Client: The target is an endonuclease/exonuclease/phosphatase from Cyanophyceae: MNSQTLRIATWNLDHPKPGSWQKTPAILQQIEAINADVWILTETNNKAVDLAAKGYEKFTSIEYTDKGLEQNAYTTIWSRLQAPTQIIKTFDPDLSVCIKVSQPIDLMIYGTIITWHGDRGSDGTSKSWEEHYRSIQHHGDDWSRLIQEYSDHKLLVAGDFNQARDGSRWYGTQKGIDLLTAQLDRNHLVCLTDQIQPTNRGNVDHVCISQDLQPFCTASFWNNISDQGVKLSDHNGVFIDLSF

The starting minibinder is: MTLEEFAAKAEEIVNSGASRKEVDAQLAALFLDLLNYMKANKGKFKDPDDPEFLFYLEIFDMIEAYLSQVSDEIASGLDPNEPFKPTPRKREKR

Computed backbone of the complex, before any changes:
Amino acid sequence: MNSQTLRIATWNLDHPKPGSWQKTPAILQQIEAINADVWILTETNNKAVDLAAKGYEKFTSIEYTDKGLEQNAYTTIWSRLQAPTQIIKTFDPDLSVCIKVSQPIDLMIYGTIITWHGDRGSDGTSKSWEEHYRSIQHHGDDWSRLIQEYSDHKLLVAGDFNQARDGSRWYGTQKGIDLLTAQLDRNHLVCLTDQIQPTNRGNVDHVCISQDLQPFCTASFWNNISDQGVKLSDHNGVFIDLSF
Amino acid sequence: MTLEEFAAKAEEIVNSGASRKEVDAQLAALFLDLLNYMKANKGKFKDPDDPEFLFYLEIFDMIEAYLSQVSDEIASGLDPNEPFKPTPRKREKR
């Protein structure tokens, strides 16, 4: 094949539980249908959604146990790329995970959550959206560090940004939008998913990529409710196809 | 609608004795109306600490929590035609 396409998808799964007889199988069916090469799954459970038998390798933020459920993770990357894959340290290993590959292109894939309006900080004193703004700054600094340290690689950042970028402001603040735009511009990243319009909700899950790759990308999505009417998550999913 | 009216309507729906299926449909429609309210009023909320913006976020969180509850109940095998009974939402997210 002369041309190649790399499909990278992100989806916030809203803490799937092992043993959900209807929801978890429907999530796995959707994952199989999208057939991405790299999955960035946020708010996931790696026991409930385990892609190892489908040929994916797991790279994850620190797993934790919550109310007896093991293997919760804020962000897990599942990759079936056939290249040696290196895990790279991020500023927040509880929330994010980054991998570096040299095939099919020299690419860092950074999976993360930019925290939401309800985060009150470690001491419980932050006002609404304050931790969102701090998180944006920390991410921007981390992206800049990675770009400088691995200058021969492009950067893709994906996950739950907790921010609409379509001008609607249904979720987010103008300050948050301006701050994130500044950090994307600083790091020469473009958001590929800002105009995605799901049927049942707005989109706050994004894929951003090094701007010189933008002409080779297309973006698409799926809704948070399956064709059979099963609600899969509070979030729609998004994916990009990067063509060579 | 005002934000007070959104809050009152959400409470009416979840306490109506309507089936899970009916509550789901009514809350989904109300949620979209709330998002359109924010789109129409975005210039009003320039300050993230504005009490009315904080109230919008409370209503947003409440409706979303009930939508998640009804979806989880149906996904776990509870009958969509039986009455919905609201329970308190946990608000722990990072």
């Amino acid at each position: 094949m002369n041309s190649q396409t790399l499909r990278i998808a992100t989806w916030n799964l809203d803490h799937p539980k092992p043993g959900s007889w209807q929801k978890t199988p429907a999530i796995l069916q959707q994952i199989e249908a999208i057939n991405a090469d790299v999955w960035i799954l946020t708010e996931t459970n790696n026991k409930a959604v385990d892609l190892a038998a489908k040929g994916y390798e797991k790279f994850t933020s620190i797993e934790y146990t919550d109310k007896g459920l093991e293997q919760n993770a804020y962000t897990t990357i599942w990759s079936r790329l056939q290249a040696p894959t290196q895990i790279i340290k991020t500023f927040d290993p509880d929330l994010s995970v980054c991998i570096k590959v040299s095939q099919p292109i020299d690419l860092m894939i950074y999976g993360t959550i930019i925290t939401w309006h309800g985060d009150r900080g470690s001491d419980g004193t932050s006002k609404s959206w304050e931790e969102h703004y701090r998180s944006i700054q920390h991410h921007g600094d981390d992206w800049s560090r990675l770009i400088q340290e691995y200058s021969d690689h492009k950067l893709l950042v994906a996950g739950d940004f907790n921010q609409a970028r379509d001008g609607s402001r249904w979720y987010g603040t103008q300050k948050g939008i301006d701050l994130l735009t500044a950090q994307l511009d600083r790091n020469h990243l473009v958001c590929l998913t800002d105009q995605i319009q799901p049927t049942n909700r707005g989109n706050v899950d994004h894929v951003c990529i090094s701007q010189d790759l933008q002409p080779f990308c297309t973006a698409s999505f799926w809704n948070n409710i399956s064709d059979q009417g099963v609600k899969l998550s509070d979030h729609n999913g998004v994916f990009i196809d990067l063509s060579f | 609608m005002t934000l007070e009216e959104f809050a009152a309507k959400a409470e009416e729906i979840v306490n109506s004795g309507a089936s899970r299926k009916e509550v789901d449909a009514q809350l989904a429609a109300l949620f979209l109306d709330l998002l359109n309210y924010m789109k129409a009023n975005k210039g009003k909320f320039k300050d993230p600490d504005d009490p009315e913006f904080l109230f919008y976020l409370e209503i947003f969180d409440m409706i979303e929590a009930y939508l998640s509850q009804v979806s989880d109940e149906i996904a776990s095998g509870l009958d969509p035609n039986e009455p919905f009974k609201p329970t308190p939402r946990k608000r722990e997210k990072r």

Consultant: All structures and binding changes here come from computed predictions, not measurements.

Client: Does the binder bind the target better with Asp61Ser?

Consultant: No, it is predicted to bind far worse. Asp61, in binder helix 3, hydrogen-bonds to target His117, and with serine the binder has no reliable placement. The shorter, uncharged side chain probably cannot maintain that bond. The starting design remains the current lead.

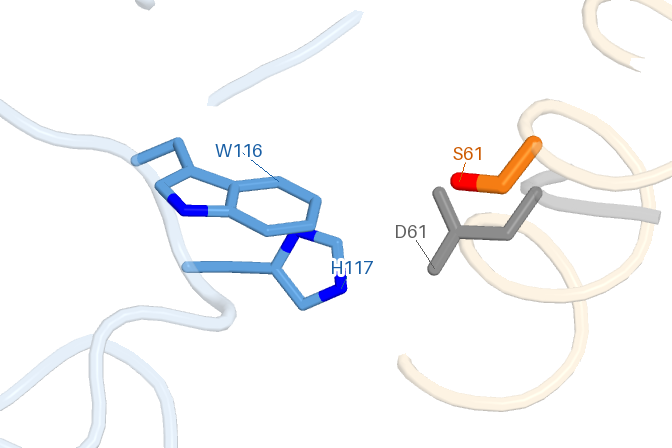
Asp61Ser, with the old side chain in gray, the new one in orange, and target Trp116 and His117 in blue. Throughout, dashed lines are the polar contacts of just the one model drawn; only those that persist from model to model count as bonds in the text.

Client: Is it true that Leu35Ile would leave binding unaffected?

Consultant: No, predicted binding rises. Leu35, in binder helix 2, rests against target Trp170. Isoleucine keeps that contact and also reaches target Arg201, while binder Lys42 gains a backbone hydrogen bond to target Arg169. Branching closer to the backbone may fit this spot better. This variant becomes the current lead.

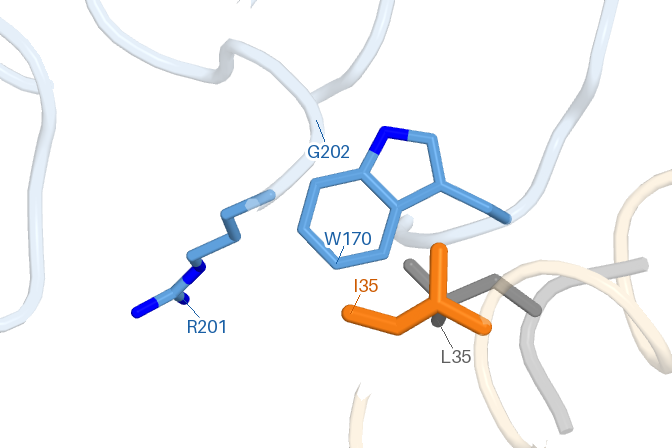
Leu35Ile beside target Trp170, Arg201 and Gly202.

Client: Is binding better after Lys42Trp, or not?

Consultant: It's predicted to be worse. Lys42, in helix 2, hydrogen-bonds to the backbone of target Gly167, touches Ser168 and makes a backbone hydrogen bond with Arg169. Tryptophan lies against the latter two but makes neither bond, suggesting that bulk is a poor substitute for polar contacts on this target loop. Lysine stays.

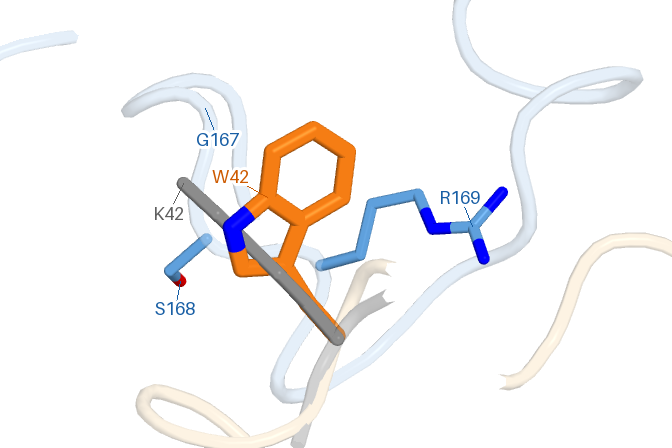
Lys42Trp with target Gly167, Ser168 and Arg169.

Client: Does the binder do better with Gly43Asp/Ser76Phe?

Consultant: Yes, predicted binding improves. In helix 2, Gly43 only grazes target Arg169, and aspartate has no lasting contact. In helix 3, Ser76 just brushes target Trp21, whereas phenylalanine settles against target Lys17. A ring against lysine's hydrocarbon stem could explain the gain, but neither replacement is tested alone. Both enter the current lead.

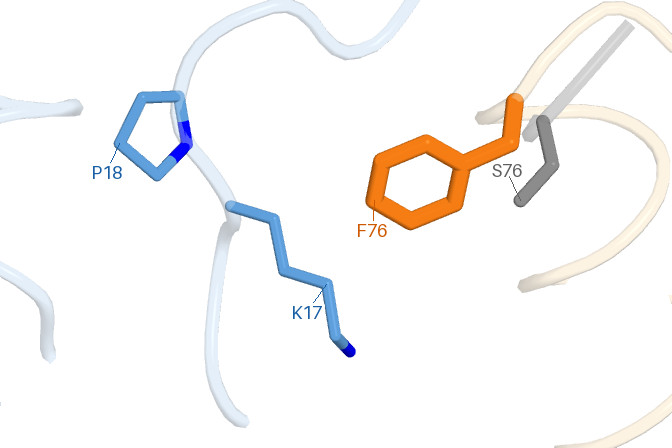
Ser76Phe near target Lys17 and Pro18.

Client: Would Asp24Glu leave binding unaffected?

Consultant: Yes, essentially, according to the prediction. Asp24, in helix 2, has no stable target contact, and the longer glutamate only just reaches target Lys231. Elsewhere, binder Asp72 gains a salt bridge to target Lys23, binder Glu92 is no longer near the like-charged target Asp66, and binder Arg94 loses contact with target Leu95. The replacement is not kept.

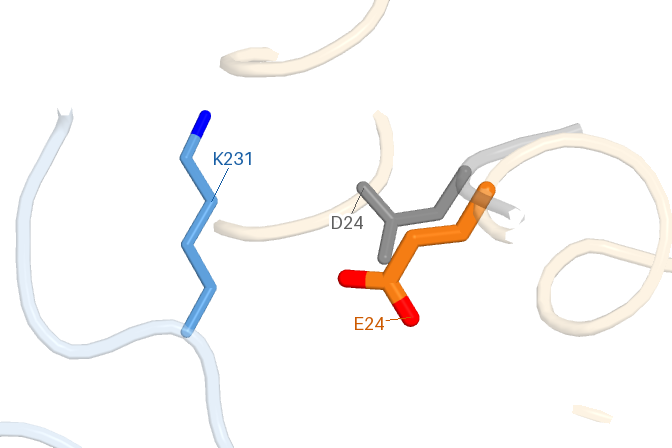
Asp24Glu with target Lys231.

Client: Is binding better after Phe60Leu, or not?

Consultant: Better, yes, as modelled. Phe60, in helix 3, contacts target Trp170 and Tyr171. Leucine keeps only Tyr171, and binder Lys42 stops touching target Ser168. These losses don't explain the improvement, though a smaller hydrophobic side chain may sit more easily here. Leu60 joins the current lead.

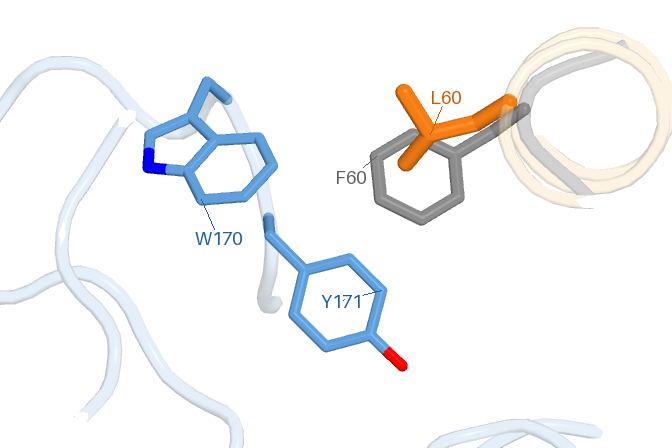
Phe60Leu beside target Trp170 and Tyr171.

Client: Does Lys42Tyr/Pro48Met improve binding?

Consultant: No, the prediction is far worse. Lys42 bonds to the backbone of target Gly167 and leans on Arg169, while Pro48, in a binder loop, skims target Trp129, Tyr133 and Thr173. With both replaced, no dependable bound arrangement emerges. Losing lysine's bond would fit the tryptophan result, but losing proline's rigidity may also matter. Neither is kept.

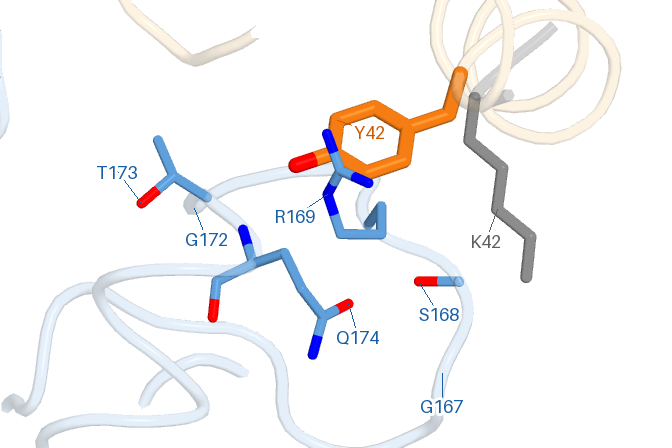
Lys42Tyr, with the variant laid onto the earlier design's pose, near target Gly167, Ser168, Arg169 and Thr173.

Client: Is it true that Asp24Glu would leave binding unaffected now that Leu60 is present?

Consultant: Yes, expected binding hardly moves. Glutamate again grazes target Lys231 where aspartate has no steady partner. Opposite charges that meet so loosely seem to add little, and Asp24 stays.

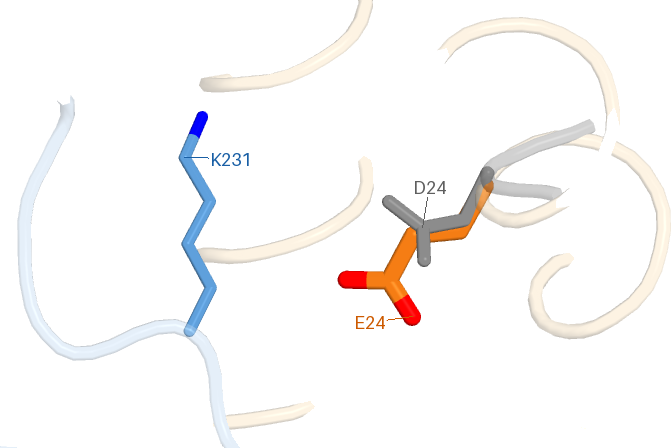
Asp24Glu near target Lys231.

Client: Is binding better after Ile35Val/Lys39Arg, or not?

Consultant: It's predicted to be far worse. In helix 2, the smaller valine retains target Trp170 but loses Arg201. Lys39 touches target Ser168 and Trp170; arginine keeps Ser168 and trades Trp170 for a salt bridge with target Asp166. Binder Phe31 and Tyr56 pick up contacts with target Trp170. The original packing appears to be worth more than these gains, though the loss cannot be assigned to either replacement. The current lead stands.

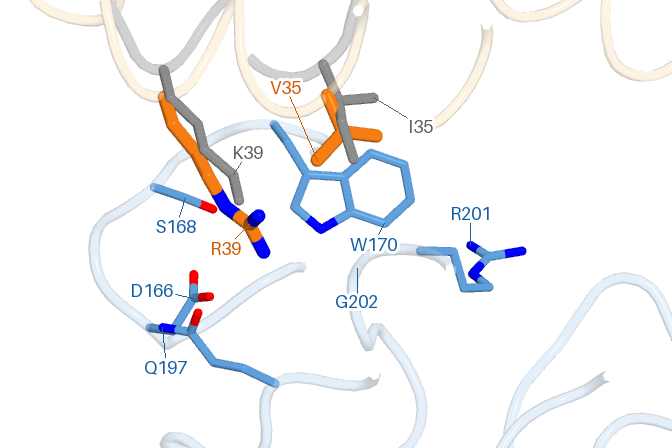
Ile35Val/Lys39Arg with target Asp166, Ser168, Trp170 and Arg201.

Client: Does the binder bind better with Lys46Val?

Consultant: No, about the same in the prediction. Both side chains at this loop position only brush target Arg169, which probably explains why removing the charge matters so little. Lys46 stays.

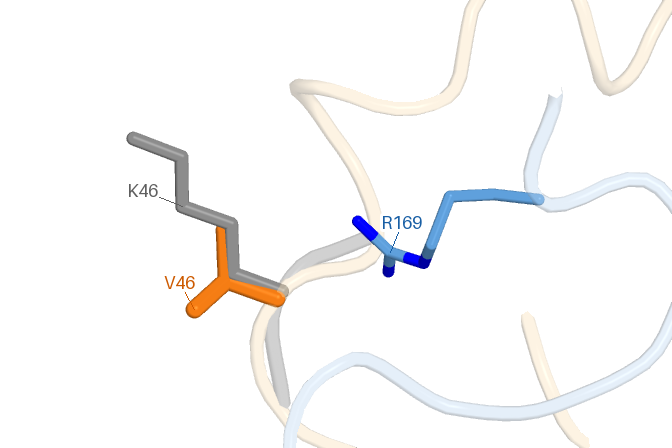
Lys46Val beside target Arg169.

Client: Would Arg91Asn leave binding unaffected?

Consultant: Yes, computed binding is essentially unchanged. Arg91, in the binder's tail, forms a salt bridge with target Asp234, while asparagine finds no regular partner. Binder Arg94 takes over from Lys93 against target Trp116, binder Phe76 reaches target Gly19, and binder Lys42 gains a backbone bond to target Arg169. Either the bridge contributes little or these shifts offset its loss. Arg91 is retained.

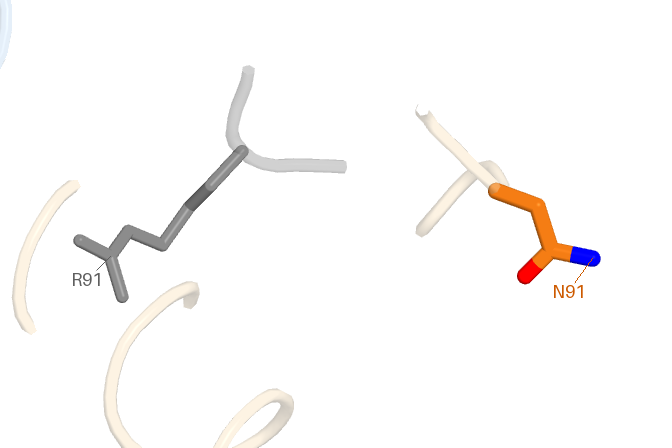
Arg91Asn, with the old binder laid onto the new pose and no target residue close enough to draw.

Client: Is binding better after Glu92Asn, or not?

Consultant: Not better; the prediction is about level. Glu92, also in the tail, makes a backbone hydrogen bond with target His15 and a salt bridge with target Lys67, but sits near the negative target Asp66. Asparagine merely grazes that histidine, and binder Arg94 gains a salt bridge to target Asp119. Attraction and repulsion disappear together, so the changes may cancel. Glu92 stays.

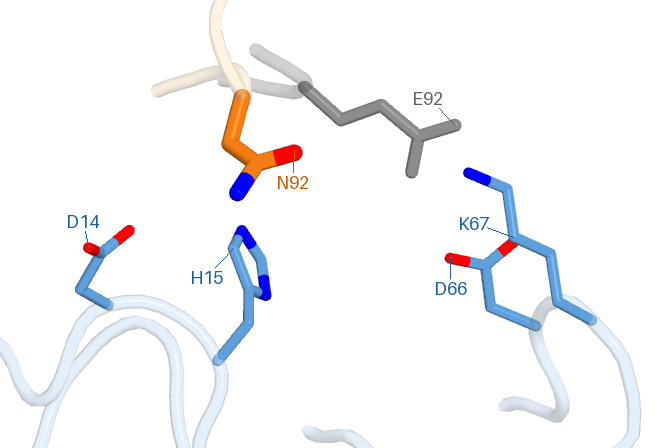
Glu92Asn among target Asp14, His15, Asp66 and Lys67.

Client: Does the binder bind better with Ala75Trp?

Consultant: No, predicted binding is about the same. Ala75, in helix 3, lightly touches target Ser20 through Lys23. Tryptophan lies against target Gln22, Lys23, Ala26 and Val230 and hydrogen-bonds to the backbone of Lys231. Binder Tyr56 and Leu60 also gain contact with target Trp170, and binder Phe76 with target Trp21, while binder Asp72 loses its salt bridge to target Lys17. The contacts don't clearly explain why so much extra packing brings no benefit. Alanine stays.

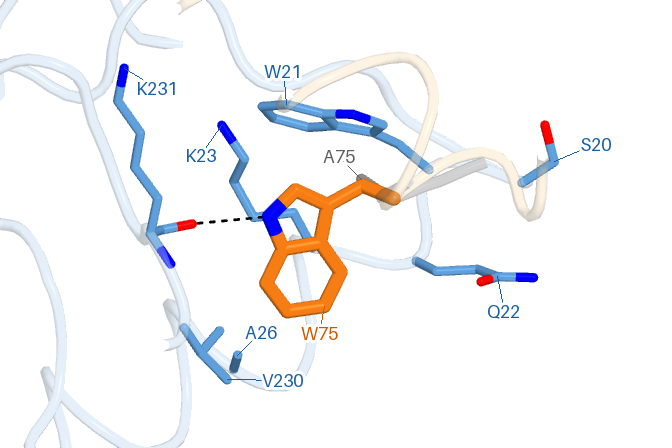
Ala75Trp with target Gln22, Lys23, Ala26, Val230 and Lys231.

Client: Is it true that Leu57Ser would leave binding unaffected?

Consultant: No, predicted binding drops sharply. Leu57, in helix 3, nestles among target His117, Trp129 and Tyr171, and with serine the binder cannot be placed with confidence. A small polar side chain presumably leaves those rings without their hydrophobic partner. Leucine stays.

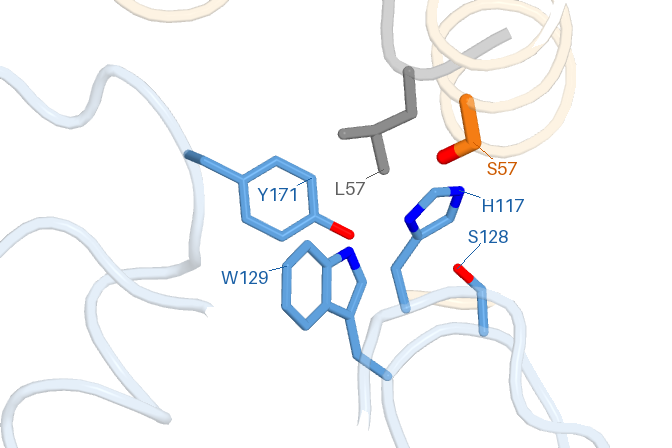
Leu57Ser among target His117, Ser128, Trp129 and Tyr171.

Client: Is binding better after Tyr56His/Arg91Leu, or not?

Consultant: It's far worse, as modelled. In helix 3, histidine preserves Tyr56's hydrogen bond to the backbone of target Trp170. Leu91 gives up the salt bridge to target Asp234 and has no stable contact. Binder Phe45 loses its backbone bond to target Arg169 as binder Lys42 gains one, binder Leu60 shifts from target Tyr171 to Trp170, and binder Pro48 meets target Thr173. Since Arg91Asn is tolerated, histidine is the likelier cause, but leucine could do harm of its own. Neither is kept.

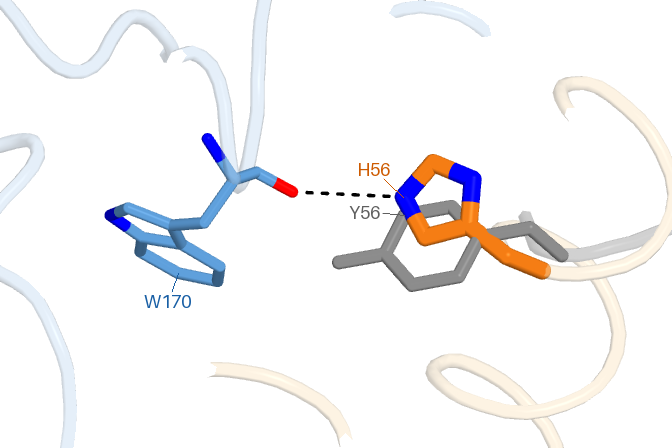
Tyr56His beside target Trp170.

Client: Which design comes out best overall?

Consultant: The one carrying Leu35Ile/Gly43Asp/Phe60Leu/Ser76Phe, which has a confidently modelled interface and is predicted to bind far better than the start.

Its sequence is: MTLEEFAAKAEEIVNSGASRKEVDAQLAALFLDLINYMKANKDKFKDPDDPEFLFYLEILDMIEAYLSQVSDEIAFGLDPNEPFKPTPRKREKR

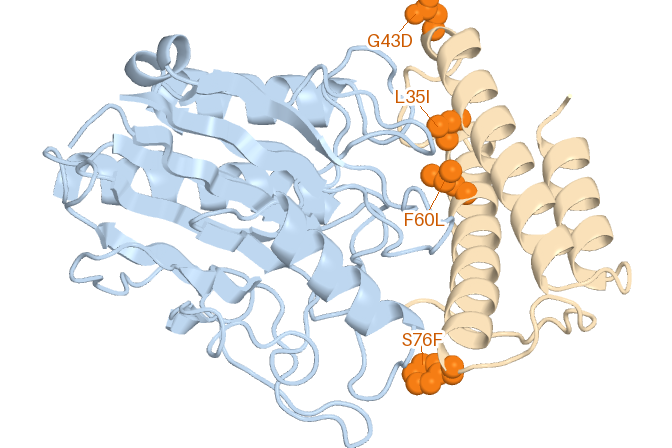
The whole final complex, with the target pale blue, the binder pale orange and side chains that differ from the start as orange spheres.

Client: What does this target want from a binder?

Consultant: The predictions favor well-fitted hydrophobic side chains against its aromatic loop residues: binder Ile35 on target Trp170 and Arg201, binder Leu57 among target His117, Trp129 and Tyr171, and leucine over phenylalanine at binder position 60. They also favor specific hydrogen bonds, between binder Asp61 and target His117 and between binder Lys42 and the backbone of target Gly167. In the binder, Lys39, Tyr56 and the Asp43/Phe76 combination look worth keeping, though that evidence comes only from paired replacements.

They argue against serine at binder positions 57 and 61, aromatic bulk at 42, and the Val35/Arg39 and His56/Leu91 pairs. The single replacements at 24, 46, 75, 91 and 92 make little predicted difference, so preserving the central packing and hydrogen bonds appears to matter more than adding contacts around them.